# Nanobody design against the toluene 1,2-dioxygenase system ferredoxin subunit

Target, the ferredoxin subunit from Actinomycetes: MALQIACTTDDLGPEEAKLVELVGAAGTVPVAVVRDADGEFHAISDVCSHGAVSLSDGEVEGCLVECWLHGSQFDLRTGRPLQLPAIKPVPVYPVSVEDGNVLVDVDATVAVAS

Starting nanobody, numbered sequentially rather than by an antibody scheme: QVQLQESGGGLVQPGGSLRLSCIASGRTFDRLPFGWFRQVPGKERTFVSGISADLDRAYYVNSVKGRFTISRDRAKNTVYLQMNSLKPEDTAVYYCAAVIKGGRDMYWGQGTQVTVSS

Modelled complex:
């Protein structure tokens, strides 16, 4: 499917995250939109690997987001957890920024490290 | 800082229902995620259900899915846990927690006892 507007660039400062629900081919997809410390935008599945809590509620440090329940940290570029192999990565979605909008394609896959 | 007060616990037969309430006072209720935890004597406090700061997205551990429903009333600064089809293994002290985004701190209520017994 095509890119969707998830938010505006002004919605997030560095190291901030928000939850949006986007429409994919199989239905609604919860997405954590995260701006890293360098100001770059990322989109990952909002559901922590165990499905227990929202990743957008976690702490963003640099290019990592931390699940508030388990303390697991995920790399925003790859979805990989810092601790391997015990924790599965989370899906990462393509992002682009156009005309002050953050666009996400929830039906495309970015290669996810396993 | 946030102060939390749980209520709604009690004694109920298996298969019964209870609704827990968590009333929050203080600033920033609307910006915080919340969770319900429970503790059985002699064991560590465990996660039951959570509600996200954005969009009130609900999360559950597998053992309560389909039986428990978390919700929030932002006008009343209250988080609820509707517990249906209760089982003896649900017996515990239930705690409400507010999660402080930007750190690993949590604010806890005093707890409310839920006892499921025939």
């Amino acid at each position: 499917m095509a890119l969707q507007i998830a938010c505006t660039t002004d919605d997030l400062g560095p190291e901030e995250a928000k939850l949006v629900e986007l429409v994919g081919a199989a239905g609604t997809v919860p997405v954590a939109v995260v701006r890293d410390a360098d100001g770059e935008f990322h989109a990952i599945s909002d559901v922590c690997s165990h499905g227990a809590v929202s990743l957008s509620d976690g702490e963003v440090e640099g290019c990592l987001v931390e699940c508030w329940l388990h303390g697991s940290q995920f790399d925003l570029r790859t979805g990989r957890p810092l601790q391997l192999p015990a924790i599965k990565p989370v899906p990462v979605y393509p992002v682009s920024v156009e005309d002050g909008n953050v666009l996400v394609d929830v039906d495309a896959t970015v290669a996810v490290a396993s | 800082q946030v102060q939390l007060q749980e209520s709604g616990g009690g004694l109920v037969q298996p298969g019964g229902s209870l609704r827990l309430s968590c009333i929050a006072s203080g600033r920033t209720f609307d910006r915080l995620p919340f969770g319900w935890f429970r503790q059985v004597p002699g064991k560590e406090r465990t996660f039951v259900s959570g509600i996200s700061a954005d969009l009130d997205r609900a999360y559950y551990v597998n053992s309560v899915k389909g039986r428990f429903t978390i919700s929030r009333d932002r006008a009343k600064n209250t988080v609820y846990l509707q517990m249906n089809s209760l089982k003896p293994e649900d017996t515990a002290v239930y705690y409400c927690a507010a999660v402080i985004k930007g750190g690993r701190d949590m604010y806890w209520g005093q707890g409310t006892q839920v006892t499921v017994s025939s």

All structures and binding effects here are computed predictions, so experiments might show something different.

## The CDR3 and CDR1 loops

Q: What does Arg104Tyr, in the binder's CDR3, do to the starting design?

A: It is predicted to diminish binding. Arg104 forms a salt bridge with the target's Glu66, whereas tyrosine finds no lasting partner. This acidic spot probably prefers a positive charge. The starting design remains the current lead.

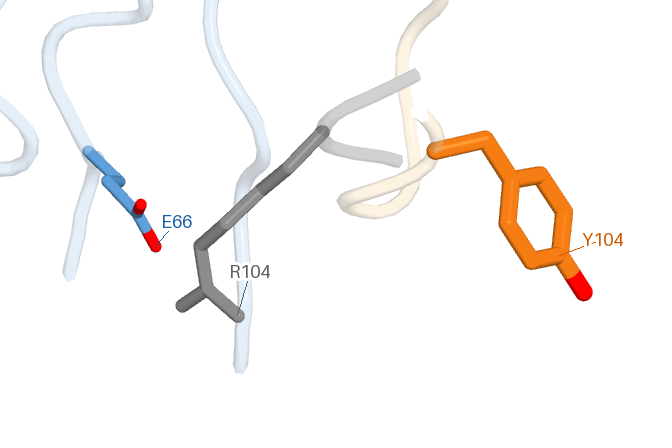
Arg104Tyr beside the target's Glu66, with the old side chain gray, the new one orange and target residues blue. The close-ups each come from a single predicted structure, whose polar contacts are dashed; the text follows the consensus of the predictions, so the two can differ.

Q: How does Pro33Val in CDR1 fare?

A: Predicted affinity is higher, and this candidate becomes the current lead. Proline rests against the target's Asp57; valine keeps that contact and also reaches Trp68, whose ring suits a nonpolar neighbor. In CDR3, Gly102 gains a backbone-to-backbone hydrogen bond with the target's Asp57, and Arg104 gains a salt bridge with its Glu59.

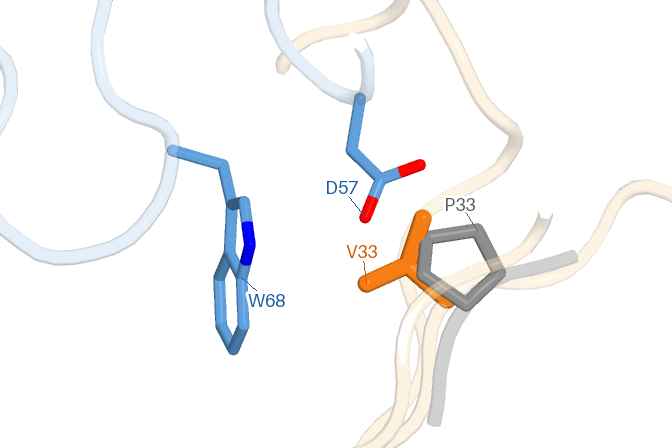
Pro33Val with the target's Asp57 and Trp68.

Q: What happens with Gly102Lys in CDR3?

A: The modelled interface deteriorates, so glycine stays. Its backbone bond to the target's Asp57 disappears, and lysine only grazes Pro14, Glu15, Glu16 and Glu59. Despite the acidic surroundings, adding a positive side chain seems a poor trade for glycine's fit.

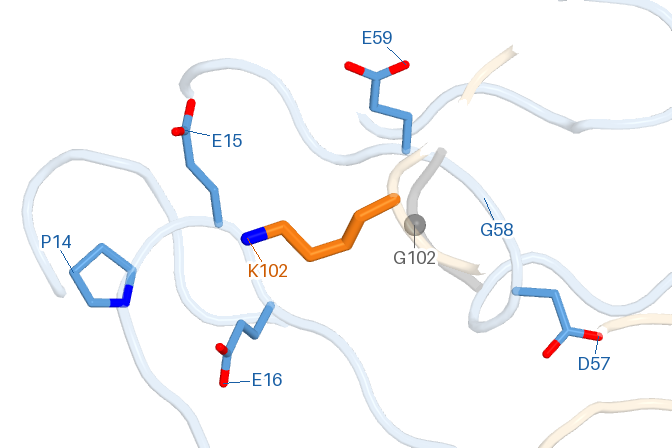
Gly102Lys with the target's Pro14, Glu15, Glu16, Asp57, Gly58 and Glu59.

Q: What about Asp105Glu, further along CDR3?

A: Predicted affinity is essentially unchanged, and the current lead stands. Neither acid makes steady contact with the target, so the extra length has little to act on.

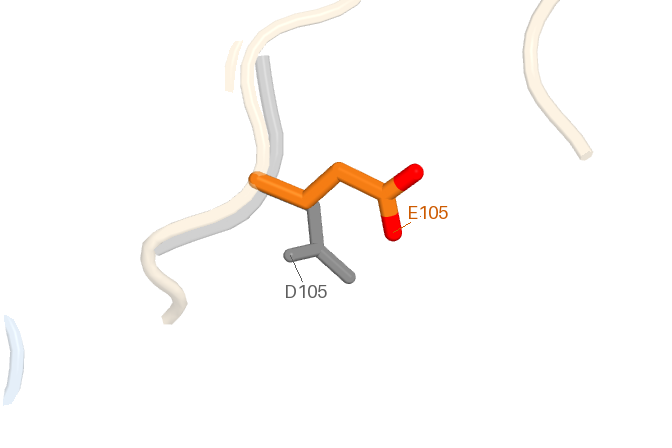
Asp105Glu, with no target residue close enough to draw.

## CDR2 and the neighboring loops

Q: How does the design respond to Asp54Glu in CDR2?

A: The modelled interface is about as good as before, and the substitution is not kept. Both acids lie against the target's Leu19, in a strand, and hydrogen-bond to its backbone. The binder's Lys101 adds a bond to the backbone of target Ser56, without a clear benefit.

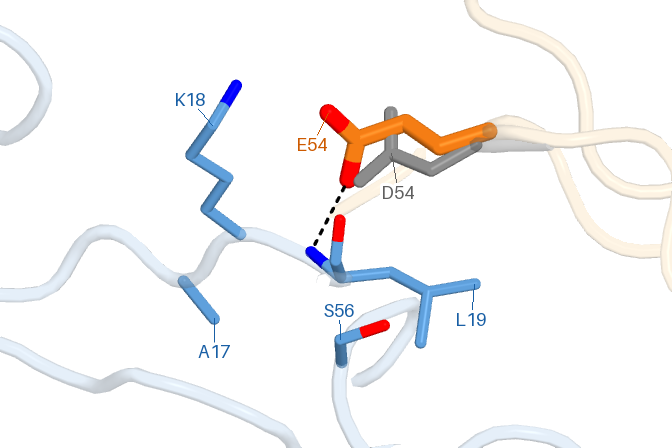
Asp54Glu with the target's Ala17, Lys18, Leu19 and Ser56.

Q: What comes of combining Phe34Ile and Gly35Phe in CDR1 with Gly103Asn in CDR3?

A: Predicted affinity is far lower, and all three are dropped. The new Phe35 sits against the target's Trp68, which Phe34 and Gly35 only brushed, but the binder's Val33 loses its contact with that ring. Ile34 has no steady target contact, nor does Asn103, where glycine grazed the target's Glu59. Crowding around Trp68 is plausible, though no single substitution can be blamed.

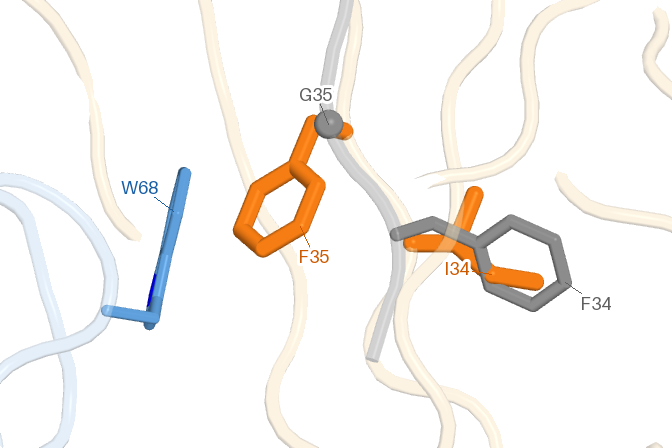
Gly35Phe and Phe34Ile with the target's Trp68.

Q: Where does Gly102Asp in CDR3 leave the design?

A: It is predicted to diminish binding sharply, and the current lead is retained. The backbone bond to the target's Asp57 survives, so the contacts do not explain the loss. Repulsion from nearby target acids may contribute, but lysine also does worse here, which suggests that having a side chain at all is costly.

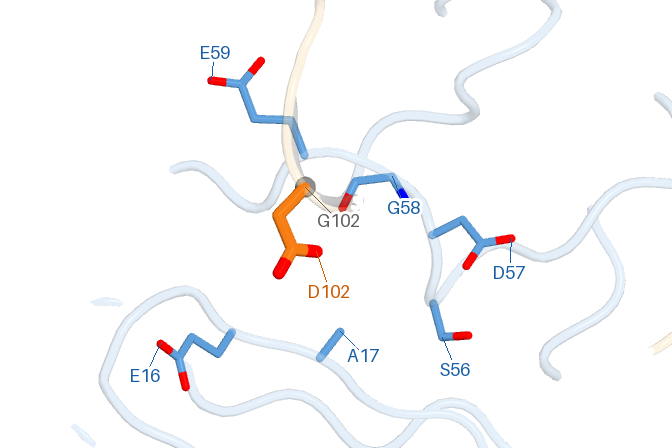
Gly102Asp with the target's Glu16, Ala17, Ser56, Asp57, Gly58 and Glu59.

Q: What is the joint effect of Asp54Asn and Leu55Gly in CDR2 and Gly103Lys in CDR3?

A: The modelled interface deteriorates badly, and the candidate is set aside. It cannot be placed on the target with confidence, so its contacts are unknown. In the current lead, Asp54 bonds to the target's Leu19 backbone, while Leu55 covers Leu19, Val20 and Glu21. Removing that leucine could be costly, but the three effects cannot be separated.

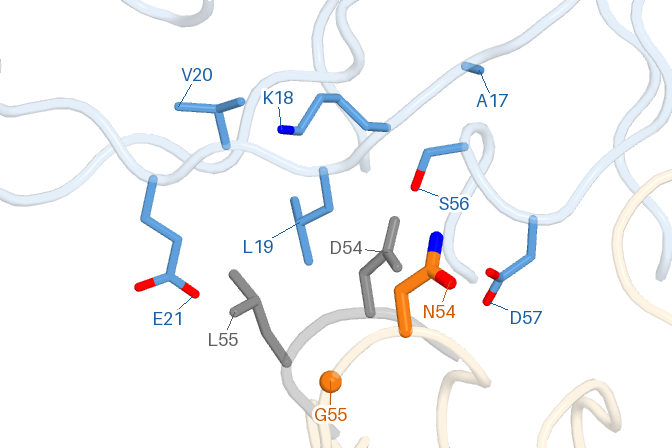
Asp54Asn and Leu55Gly with the target's Ala17 to Glu21, Ser56 and Asp57.

Q: How do Tyr59Asn in CDR2 and Val99Lys and Gly103Arg in CDR3 perform together?

A: They are predicted to boost binding, and all three enter the current lead. Tyr59 lies against the target's Ala52, Val53 and Ser54; asparagine keeps the first two and hydrogen-bonds to the Ala52 backbone. Lys99 preserves valine's contact with the target's Trp68 and adds a bond to the Asp57 backbone, a natural pairing for a long nonpolar stem with a charged tip. Arg103 has no steady partner.

Meanwhile, the binder's Arg57 trades its salt bridge with the target's Glu21 for one with Asp46, and hydrogen-bonds to Ser54 and the Asp46 backbone. The credit belongs to the set as a whole.

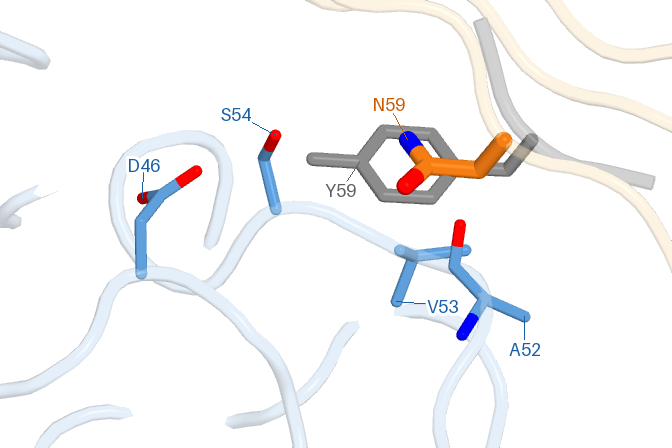
Tyr59Asn with the target's Asp46, Ala52, Val53 and Ser54.

## Positions in CDR1, CDR2 and CDR3

Q: What does Asp30Asn in CDR1 do?

A: It leaves predicted affinity about level and is not carried forward. Neither residue engages the target steadily, so removing this charge appears to matter little.

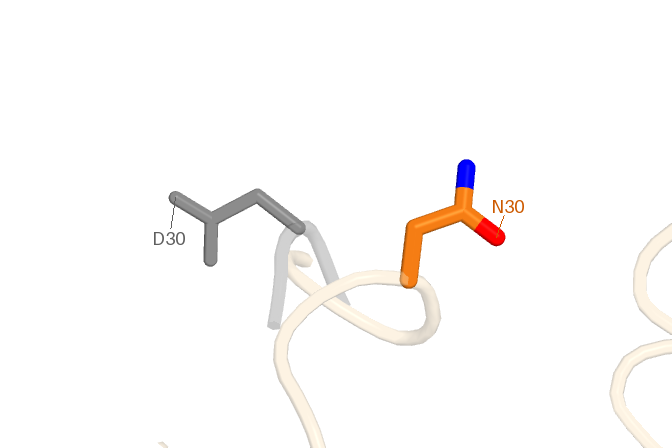
Asp30Asn, with no target residue near enough to be shown.

Q: How does Asp54Gln in CDR2 compare with the current lead?

A: The modelled interface improves, making this the new current lead. Like aspartate, glutamine touches the target's Leu19 and bonds to its backbone. The binder's Lys101 gains a bond to the target's Ser56 backbone, while the bonds from binder Arg57 to Ser54 and binder Asn59 to Ala52 are lost.

Glutamate brought the same Lys101 bond to an earlier lead without benefit, so contacts alone do not explain the gain. A neutral amide may simply suit this strand, and this acidic target, better.

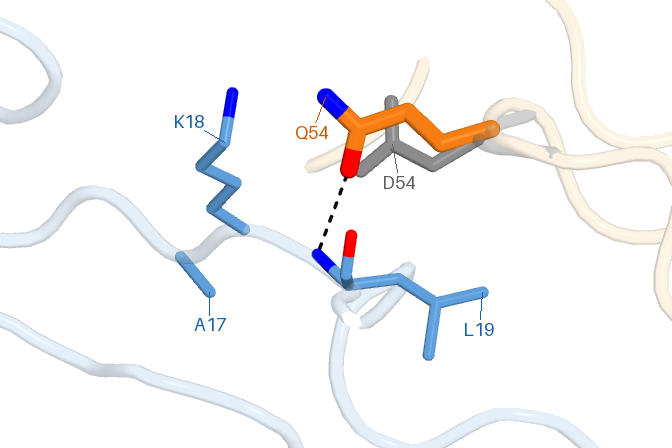
Asp54Gln with the target's Ala17, Lys18 and Leu19.

Q: What results from Gly102Asn in CDR3?

A: Predicted affinity is much lower, so glycine remains. Asparagine keeps the backbone bond to the target's Asp57, adds bonds to the Ser56 and Gly58 backbones, and presses against Gly58. The binder's Arg57 also regains its bond to the target's Ser54. These additions do not account for a loss. With positive, negative and neutral replacements all doing worse, the loop probably needs glycine's small size or backbone freedom.

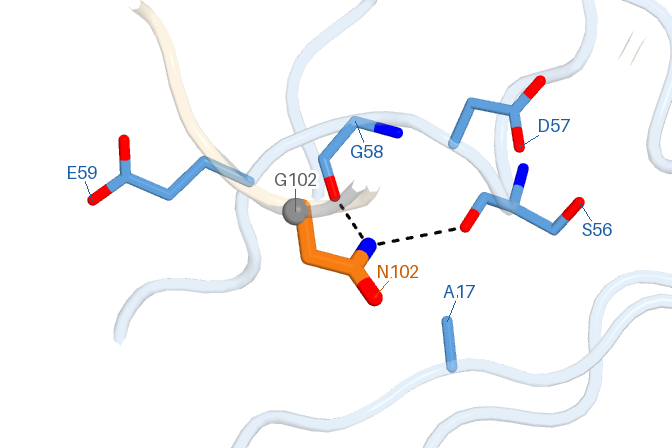
Gly102Asn with the target's Ala17, Ser56, Asp57, Gly58 and Glu59.

Q: And Leu55Ser, in CDR2?

A: This substitution is predicted to diminish binding greatly and is discarded. Leucine spans the target's Leu19, Val20 and Glu21, while serine only skims Leu19. The binder's Ala53 also loses its backbone bond to target Asp57, although Asn59 recovers its bond to target Ala52. The strand seems to need a sizeable nonpolar partner, consistent with the earlier candidate containing Leu55Gly.

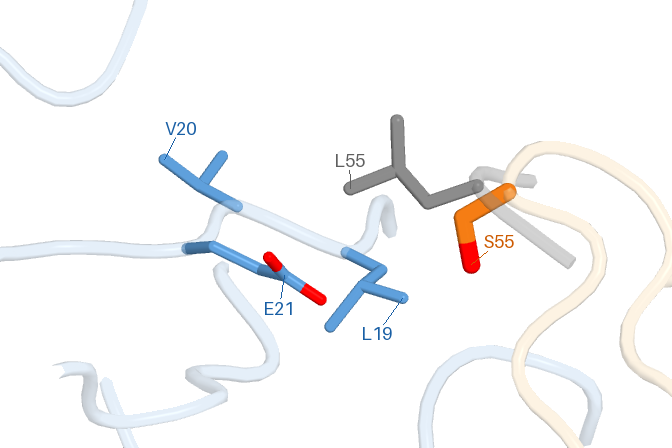
Leu55Ser with the target's Leu19, Val20 and Glu21.

Q: What is the effect of Arg104His in CDR3?

A: Predicted affinity is lower, and arginine stays. In the current lead, Arg104 forms salt bridges with the target's Glu59, Glu61 and Glu66 and lies against Glu59 and Glu66. Histidine offers only a hydrogen bond to Glu66. Like tyrosine, it probably lacks the charge and flexible reach that this cluster favors.

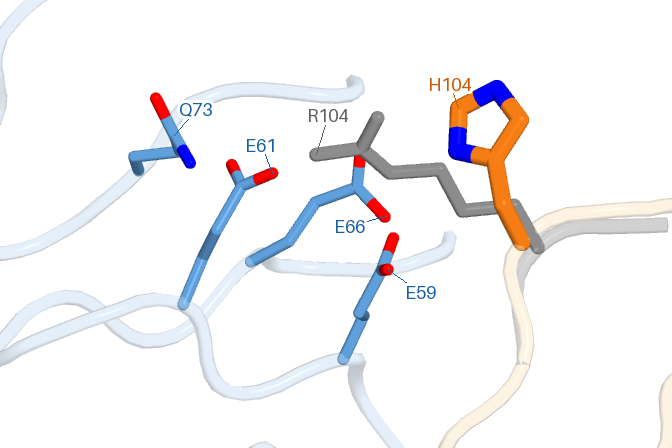
Arg104His with the target's Glu59, Glu61, Glu66 and Gln73.

Q: How does Gln54Val in CDR2 turn out?

A: The modelled interface deteriorates severely, with no reliable binding arrangement emerging, so glutamine is kept. Valine's side chain cannot hydrogen-bond, which may matter because aspartate, glutamate and glutamine all bond to the target's Leu19 backbone.

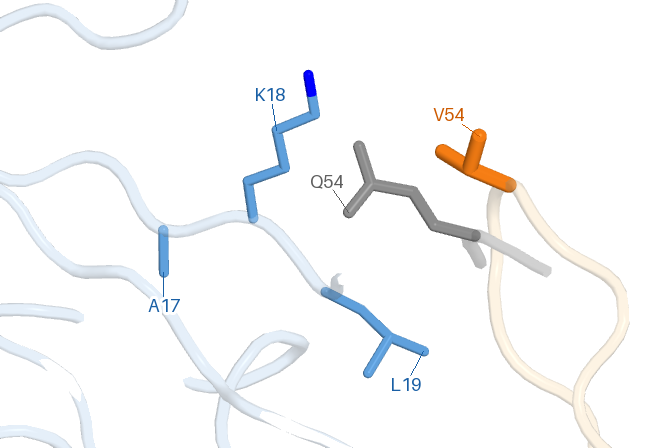
Gln54Val with the target's Ala17, Lys18 and Leu19.

Q: What follows from Lys101Trp, Gly102Arg and Arg104Lys, all in CDR3?

A: Together they are predicted to diminish binding steeply, and none is adopted. Trp101 retains lysine's contacts with the target's Ser56 and Asp57 but loses its bond to the Ala17 backbone. Arg102 keeps the backbone bond to target Asp57 and adds a salt bridge with Glu16. Lys104 pairs with the target's Glu59 and Glu66 but misses Glu61.

In CDR2, Gln54 picks up a bond to the target's Ala17 backbone, and Leu55 slips off Glu21. Losing Gly102 is a reasonable suspect given its other replacements, but this candidate cannot isolate it.

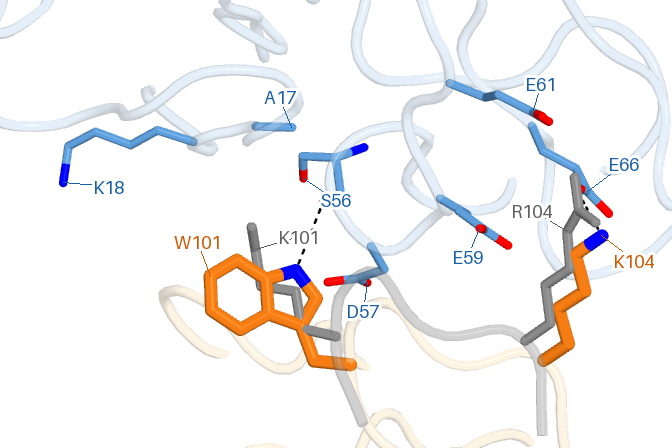
Arg104Lys and Lys101Trp with the target's Ala17, Lys18, Ser56, Asp57, Glu59, Glu61 and Glu66.

Q: What does Val33Asn in CDR1 do to the current lead?

A: Predicted affinity falls a long way, and valine stays. The candidate's position on the target is too uncertain to assign contacts. Valine nestles against the target's Asp57 and Trp68, and a polar amide probably suits that spot less well than either valine or proline.

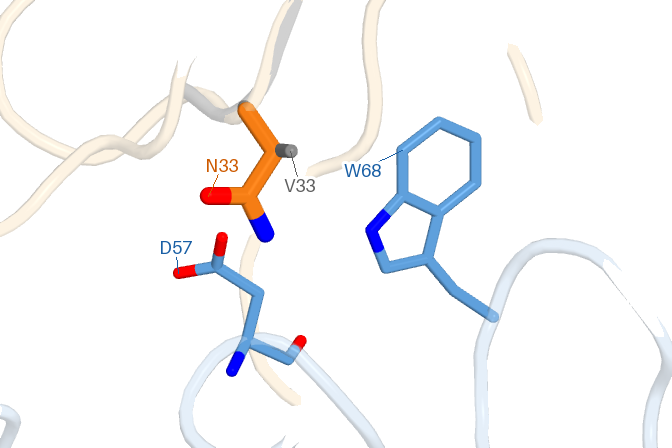
Val33Asn laid onto the earlier design's pose, with the target's Asp57 and Trp68.

## The whole interface

The best design carries Pro33Val, Asp54Gln, Tyr59Asn, Val99Lys and Gly103Arg. Its interface is modelled with confidence, and its predicted binding is far better than that of the starting nanobody.

Final sequence: QVQLQESGGGLVQPGGSLRLSCIASGRTFDRLVFGWFRQVPGKERTFVSGISAQLDRANYVNSVKGRFTISRDRAKNTVYLQMNSLKPEDTAVYYCAAKIKGRRDMYWGQGTQVTVSS

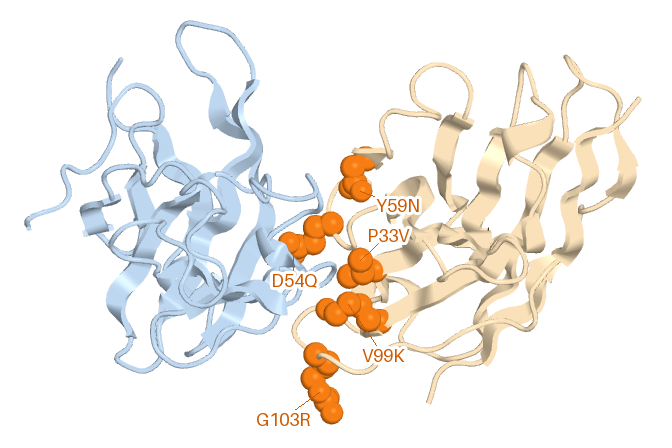
The final complex, with the target pale blue, the binder pale orange and side chains that differ from the start as orange spheres.

Around the target's Trp68 and Asp57, the predictions favor a compact nonpolar valine at binder position 33. Lys99 and Met106 also touch Trp68, while framework residues Phe37 and Phe47 cover the target's Leu69. The binder's Ala53, Lys99, Lys101 and Gly102 converge on Asp57, and glycine is preferred at 102 over every alternative tried.

Along the target's Leu19 to Glu21 strand, the predictions favor a hydrogen-bonding side chain at binder position 54, with glutamine doing best, and a large nonpolar one such as leucine at 55. The acidic patches pair with arginine: binder Arg104 with Glu59, Glu61 and Glu66, and binder Arg57 with Asp46. Asn59, Lys99 and Arg103 are supported only as a group, and conservative substitutions at binder positions 30 and 105 make little difference.

The predictions argue against a side chain at binder position 102, asparagine at 33, valine at 54, a small residue at 55, or an aromatic ring in place of Arg104.